The target is small nuclear ribonucleoprotein G, from Tetrapoda.

Target sequence: MAWLPVAEKAPLFPLSRLPRFMDKKLSLKLNGGRHVQGILRGFDPFMNLVIDECVEMATSGQQNNIGMVVIRGNSIIMLEALERV

Starting binder: SEEEIEEGLKKFFKVLLKRLKKIKEKVEDKEKFIKGLKEAFKNLGQEIVEIPYRLKNGEKQKIKFIDPVIKEDEPEEIREKMKKMYEDILKELQ

Co-folded model of the target and the binder:
């Protein structure tokens, strides 16, 4: 079953949908205009995420490779799978 | 339920510890890396917390925390539990 991006407006991405994204490459839009892509390695009930092999998209259009990112769920505006889920 | 929340938190921190151990094995200076984590964990109330490190191959990378959970807008009980879990991670890495 294909998964479509969660529409904004929800204050938090539904936790019940996260297991499908484990070990998949994701694109995340965050508060403050931040945009990261990486592989989901773990999450908790508060939607804190561990993202590995991260690339951060700077506002200049520059892509910055970084190692690991830990993100609080409240910072997530939009989450999209870049692979089939 | 509180049991489901507790179990989910334990799984999250187990994953985080596993990833940190893998990074620790690859860094140029393990002691400097641990010091950086210790300092960063004191600052998890900040919007952005970064731990830069250098790998043995010379490559520069970092761990970045974005809006970490330990903030005043979380219930005190949850903040204390997570603080404890981060402290336990430091013990396991040392």
């Amino acid at each position: 079953m294909a998964w479509l991006p969660v529409a904004e407006k929800a204050p938090l991405f539904p936790l019940s949908r996260l297991p499908r994204f484990m070990d998949k490459k994701l694109s995340l839009k965050l508060n403050g205009g931040r945009h990261v892509q990486g592989i989901l390695r773990g999450f908790d009930p508060f939607m804190n995420l561990v993202i590995d092999e991260c690339v951060e998209m700077a506002t200049s259009g520059q892509q910055n490779n970084i190692g690991m990112v830990v993100i609080r769920g409240n910072s997530i505006i939009m989450l999209e799978a870049l692979e089939r889920v | 339920s509180e049991e489901e929340i507790e179990e989910g938190l334990k799984k999250f921190f187990k994953v985080l510890l596993k990833r940190l151990k893998k990074i620790k094995e690859k860094v140029e200076d393990k002691e400097k890396f641990i010091k950086g984590l210790k300092e960063a964990f004191k600052n998890l109330g900040q919007e952005i917390v970064e731990i830069p490190y250098r790998l043995k191959n010379g490559e520069k990378q970092k761990i970045k925390f974005i809006d970490p959970v330990i903030k005043e807008d979380e219930p005190e009980e949850i903040r204390e539990k997570m603080k404890k879990m981060y402290e336990d991670i430091l013990k396991e890495l040392q």

All structures and binding effects described here were computed, not measured.

In round 1, V15Y/R19K was predicted to weaken binding greatly. In the starting design, which served as the reference, both binder residues lay on helix 1 against target Arg41, and Arg19 also touched target Met68 and formed a salt bridge with target Asp52. The variant could not be placed reliably, so its contacts were unknown.

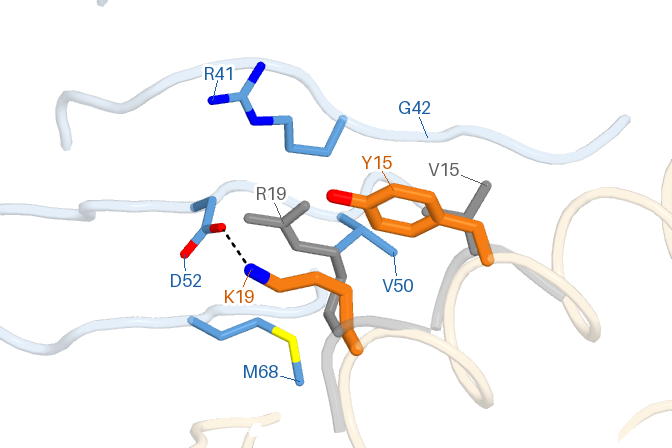
V15Y and R19K near target Arg41, Asp52 and Met68, with old side chains gray, new ones orange and target residues blue. Dashes in these pictures mark polar contacts in a single prediction; the text follows the consensus of the predictions, so the two can differ.

Round 2 tried G8S/R19I/E47I/I63M, a large predicted loss. Isoleucine carries no charge, so it could replace neither the bridge from binder Arg19 to target Asp52 nor the one from binder loop residue Glu47 to target Arg34. No dependable complex emerged, and the mutations' shares were unclear.

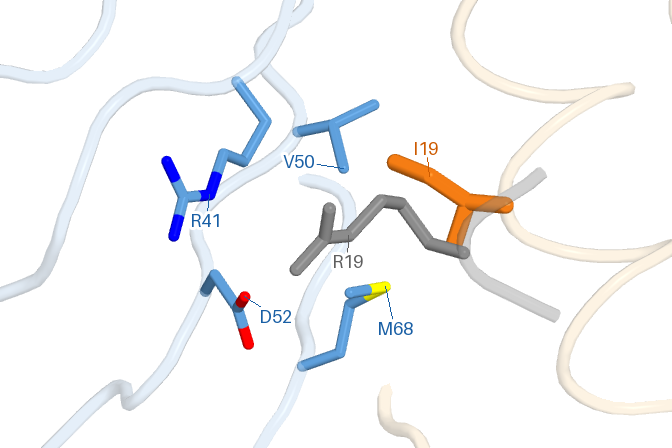
R19I beside target Arg41, Asp52 and Met68.

With L9K/K64R in round 3, predicted binding was weaker. On binder strand 2, Arg64 kept the contacts of Lys64, including the salt bridge to target Glu56. On helix 1, however, Leu9 had rested against target Asp44, Pro45 and Phe46, whereas Lys9 reached only Pro45. Putting a charge on this largely nonpolar patch was the likelier cost.

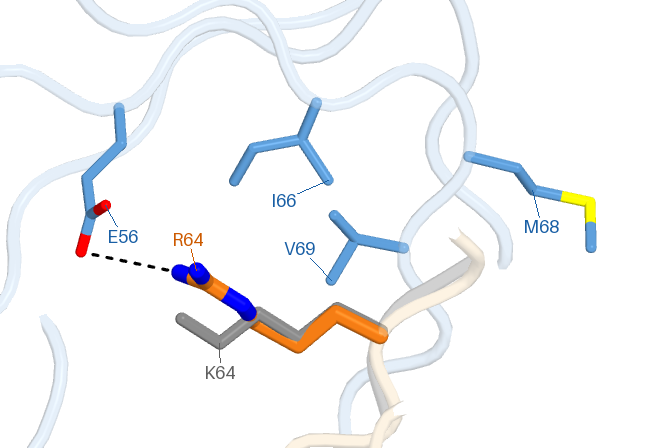
K64R with target Glu56, Ile66, Met68 and Val69.

R19F/F65W, in round 4, was computed to be very unfavorable. It removed the charge at binder position 19 and enlarged the strand 2 ring that had lain against target Val70. Lost pairing or crowding might have been responsible, but the modelled arrangement was too uncertain to tell.

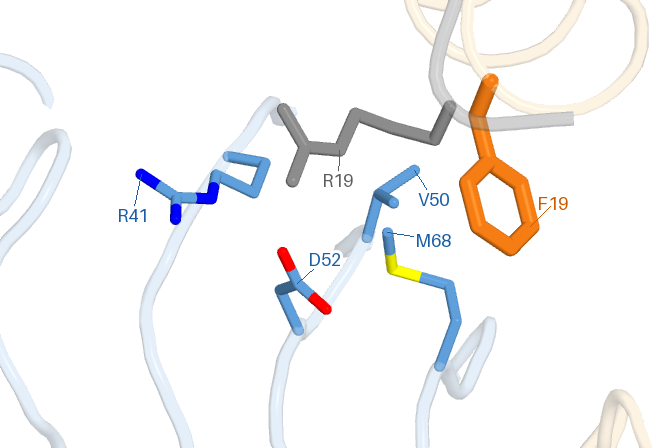
R19F near target Arg41, Asp52 and Met68.

Round 5, R19Y/I63F/I66T/V69L, gave a predicted loss. Binder Tyr19 still touched target Arg41 and Met68 but lacked the Asp52 bridge. Binder Phe63 reached target Val70 as well as Met68, while binder Leu16 and Leu20 lost Met68. The smaller, polar Thr66 on strand 2 gave up target Leu30 and Val69, and binder Leu69 traded contact with target Asn48 for a backbone hydrogen bond to target Arg72. The additions apparently did not repay the lost packing and charge pairing.

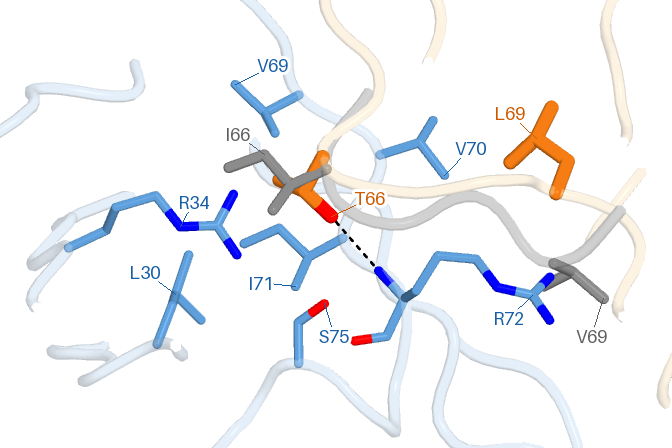
I66T and V69L among target Leu30, Val69, Val70, Ile71 and Arg72.

In round 6, predicted binding was much weaker with I5L/F12M, and no reliable placement was found. On binder helix 1, Ile5 had met target Pro45 and Phe46, and Phe12 had nestled among target Phe43, Asp44, Asn48, Leu49 and Val50. A flexible methionine may fill that site less well than a flat ring, though it was not tested alone.

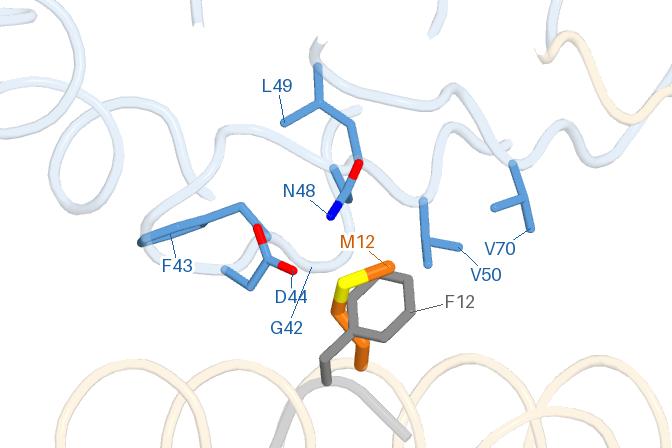
F12M with target Phe43, Asp44, Asn48, Leu49 and Val50.

The round 7 pair, L16W/E47A, was predicted to weaken binding sharply. Binder Leu16 had fitted against target Val50 and Met68, where tryptophan may have been too bulky, and binder Ala47 could not bridge to target Arg34. The variant's position on the target remained uncertain.

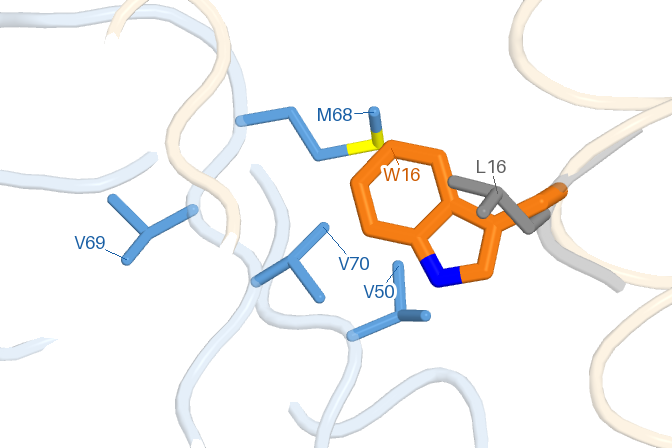
L16W overlaid on the reference complex, near target Val50 and Met68.

A large predicted loss followed L16Q/K64F/F65M/K71D in round 8, with no trustworthy complex. Binder Gln16 introduced a polar amide where leucine had met nonpolar side chains, Phe64 could not pair with target Glu56, and Met65 removed the ring beside target Val70. Binder loop residue Lys71 had made no lasting contact.

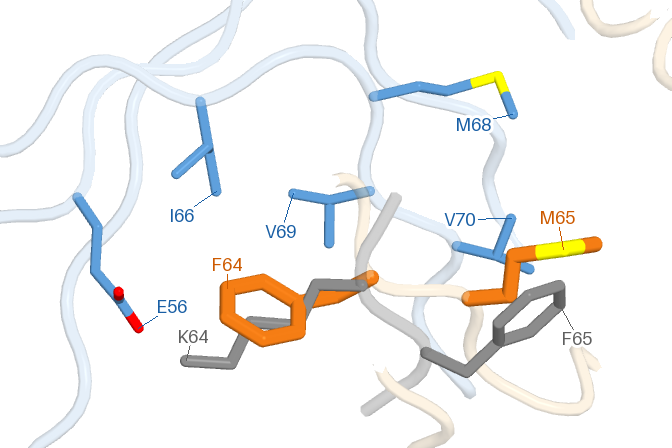
K64F and F65M overlaid on the reference complex, near target Glu56, Ile66 and Val70.

Round 9's L16Q/E47D/D67A/Y86F was computed to be strongly unfavorable. Besides repeating the polar mutation at binder position 16, it shortened the acid facing target Arg34 and removed binder Asp67, which had touched target Arg72 and hydrogen-bonded to target Ser75. Binder Tyr86 had only grazed target Val70. Without a credible structure, no single cause stood out.

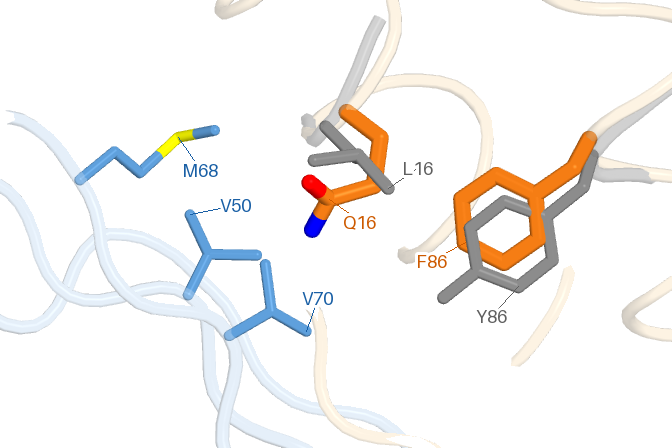
L16Q and Y86F overlaid on the reference complex, near target Val50, Met68 and Val70.

F12P/I63D/F65M/V69M made predicted binding far weaker in round 10, and the variant could not be confidently positioned. Proline lacks a backbone NH and could have distorted binder helix 1 while vacating the site of Phe12. Binder Asp63 also put a charge where isoleucine had lain against target Met68.

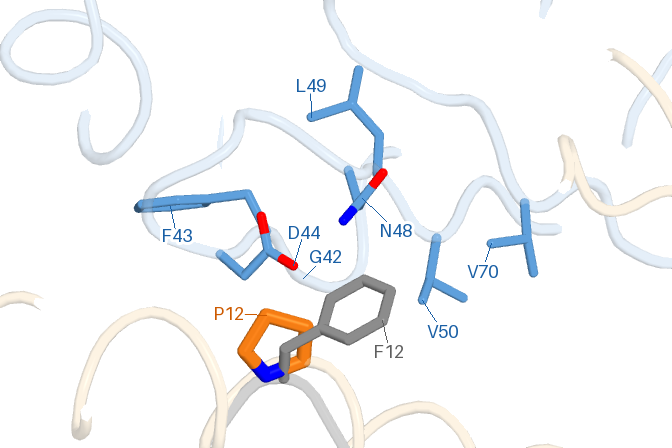
F12P overlaid on the reference complex, near target Phe43, Asp44, Asn48 and Val50.

For K62F/D67K, round 11 returned a large predicted loss and no reliable structure. Binder Lys62 had touched target Ile66 and made backbone hydrogen bonds with target Gly67 and Met68, bonds that phenylalanine could in principle keep. Reversing the charge of binder Asp67 beside the positive target Arg72 was a plausible liability.

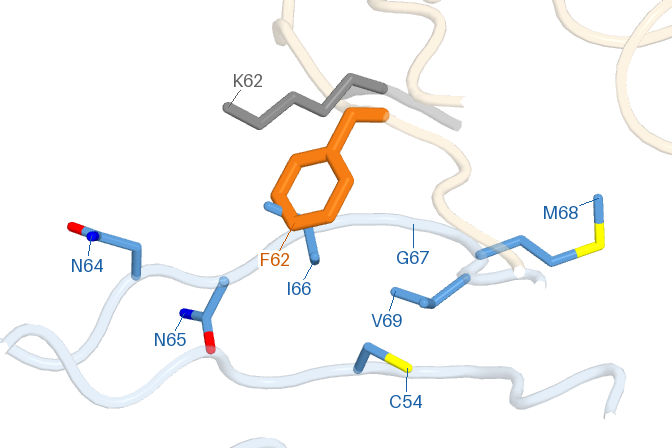
K62F overlaid on the reference complex, near target Ile66, Gly67 and Met68.

In round 12, R19D/E47K/Q61S/F65R was predicted to weaken binding severely. Two salt bridges stood to become repulsions, with binder Asp19 facing target Asp52 and binder Lys47 facing target Arg34. Binder Arg65 also brought charge toward target Val70. These were inferences from the reference, since the variant had no convincing placement.

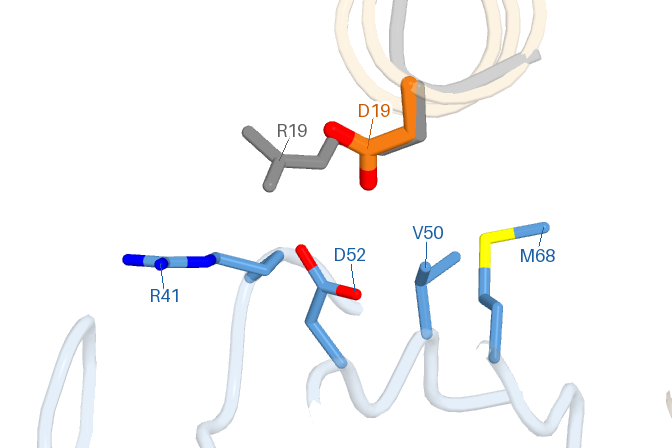
R19D overlaid on the reference complex, near target Arg41, Asp52 and Met68.

Round 13 tested I66L/I78L, which was computed to be very unfavorable. On helix 3, binder Leu78 still met target Phe46. Binder Leu66, however, lost target Leu30 and Ile71 and the backbone hydrogen bond to target Arg72, keeping only target Val69 and Val70. Isoleucine branches close to the backbone and favors strands, so its shape probably mattered here.

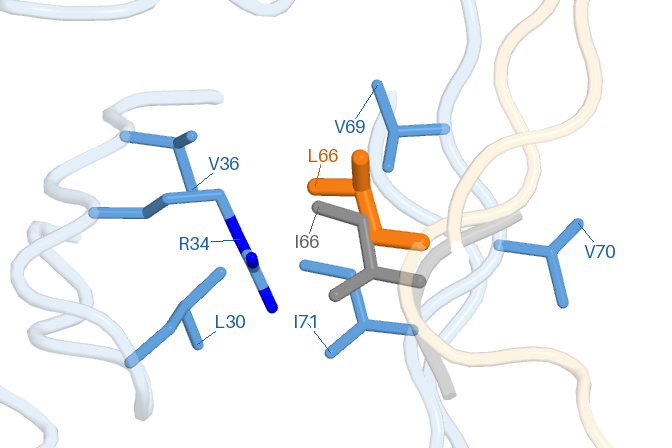
I66L with target Leu30, Val69, Val70 and Ile71.

Predicted binding fell steeply with I5K/I63L/M82L/Y86F in round 14. Binder Ile5 and Met82, on helices 1 and 3, had both pressed against target Phe46, and neither replacement did. Binder Leu63 kept target Met68, although binder Leu16 lost it, and Phe86 made no stable contact. Uncovering the target's Phe46 ring was a likely contributor.

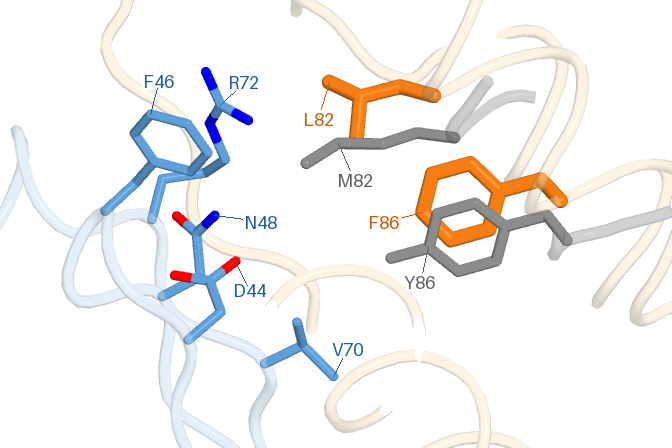
M82L and Y86F near target Phe46, Val70 and Arg72.

In round 15, Q61S/K64L was predicted to strengthen binding, and it became the reference. On binder strand 2, Gln61 had only brushed target Gly67, whereas Ser61 hydrogen-bonded to its backbone. Binder Leu64 gave up the bridge to target Glu56 but kept the backbone bonds to target Met68 and Val70 and touched target Val69 as well as Ile66. Either change might have tightened the pairing of the strands. The predicted gain came even though binder Glu47 and Ile48 lost target Arg34, and binder Ile66 lost target Leu30.

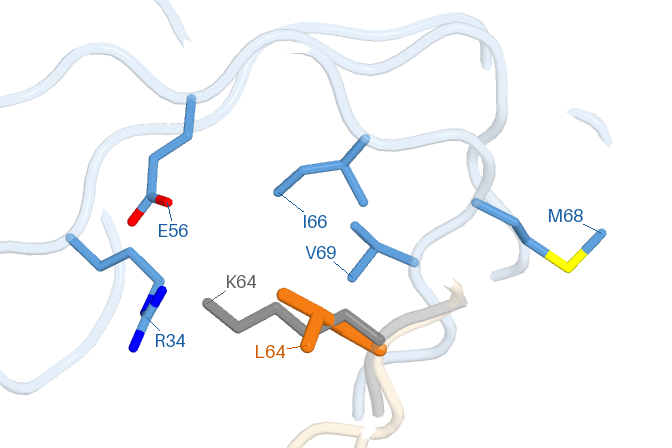
K64L with target Glu56, Ile66, Met68 and Val69.

Round 16 added V15L/S61R to this reference, for a large predicted loss. Binder Leu15 reached target Gly42 and Val50 in addition to Arg41, and binder Arg61 exchanged the Gly67 hydrogen bond for contact with target Ile66. Elsewhere, binder Leu9 lost target Asp44, and binder Val69 lost target Asn48 and Arg72. The larger residue at position 15 may have shifted the fit, but this was not isolated.

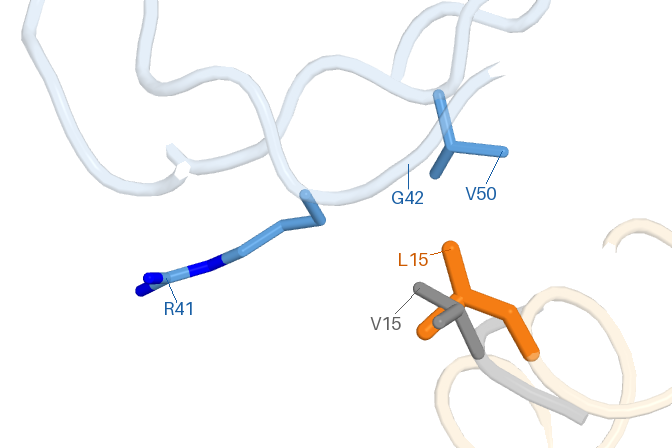
V15L beside target Arg41, Gly42 and Val50.

L16G/R19A, in round 17, was computed to be highly unfavorable and yielded no dependable complex. It stripped binder helix 1 of side chains that had covered target Arg41, Val50 and Met68 and paired with target Asp52. Glycine may also have loosened the helix.

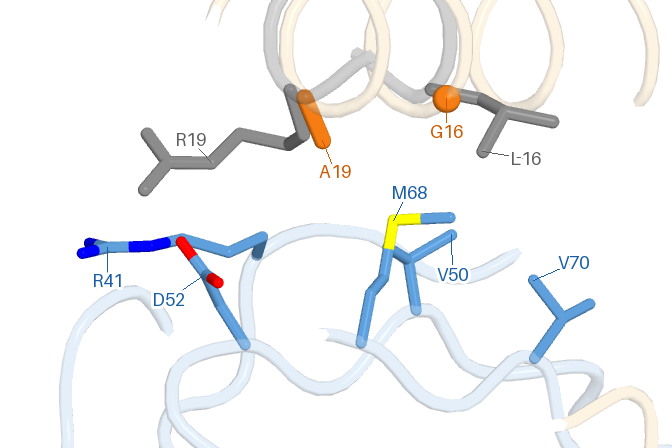
L16G and R19A near target Arg41, Val50, Asp52 and Met68.

With R19K/K42R/S61I/L64I in round 18, predicted binding was much weaker. Binder Lys19 kept the bridge to target Asp52, Ile64 kept the contacts of Leu64, and binder position 42 stayed clear of the target. Binder Ile61 touched target Gly67 but could not hydrogen-bond through its side chain. Binder Asp67 lost its bond to target Ser75, and binder Val69 again lost target Asn48 and Arg72. Other contacts formed, however, so the size of the predicted loss was not fully explained.

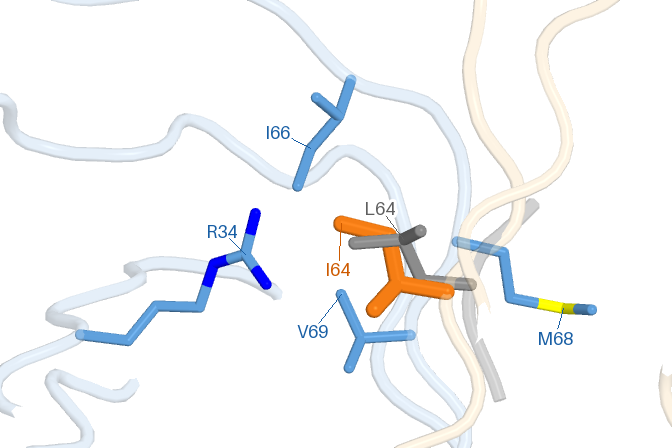
L64I with target Arg34, Ile66, Met68 and Val69.

Round 19, E2K/I48E/S61R/K71E, gave a predicted gain and became the reference. On binder strand 1, Ile48 had scarcely reached target Arg34, whereas Glu48 formed a salt bridge with it. Binder Arg61 lay against target Asn65 and Ile66, binder Lys62 gained backbone bonds to target Ile66 and Met68, and binder Leu64 moved from target Ile66 and Val69 to Arg34. Binder Lys2 and Glu71 made no persistent contacts. The new bridge was a plausible contributor, but since S61R had also appeared in round 16's predicted loss, its own effect remained unresolved.

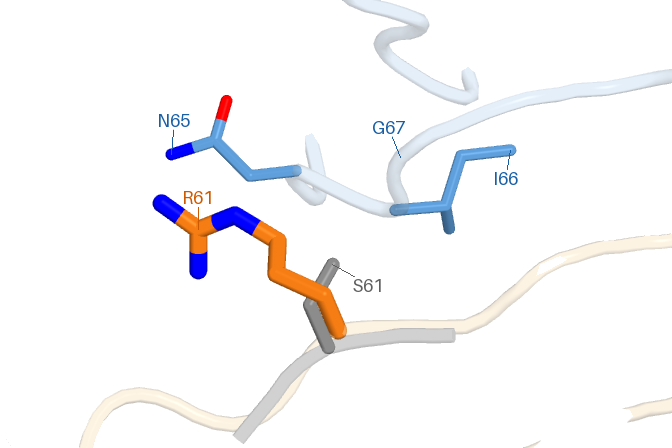
S61R with target Asn65, Ile66 and Gly67.

The round 19 design was the best overall, carrying E2K/I48E/Q61R/K64L/K71E relative to the start. Its predicted binding was far stronger than the starting binder's, and its interface was modelled with confidence.

Final binder: SKEEIEEGLKKFFKVLLKRLKKIKEKVEDKEKFIKGLKEAFKNLGQEEVEIPYRLKNGEKRKILFIDPVIEEDEPEEIREKMKKMYEDILKELQ

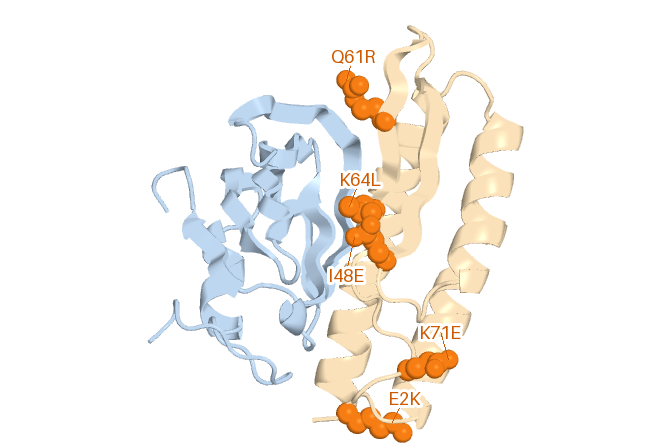
The whole final complex, with the target pale blue, the binder pale orange and side chains that differ from the start as orange spheres.

The predictions favored a binder that combined a nonpolar helix face with a strand paired to the target's backbone. On the helix, they favored binder Phe12 among target Phe43 to Val50, Leu16 against target Val50, and aliphatic residues at positions 5 and 9 joining Ile78 around target Phe46. On the strand, binder positions 62, 64 and 66 bonded to the backbone between target Ile66 and Arg72, with leucine at 64, isoleucine at 63 and 66, and phenylalanine at 65 supplying the packing.

Around this core, the favored polar partners were binder Arg19 for target Asp52, Glu48 for target Arg34, Asp67 for target Ser75 and Glu74 for target Arg72. The bridge to target Glu56 was dispensable. The predictions argued against charged or polar residues on the nonpolar patches, reversed charges at binder positions 19 and 67, and resizing positions 12 and 16. Even conservative swaps such as I66L accompanied large predicted losses. Because every round combined mutations, these preferences remained inferences about individual positions.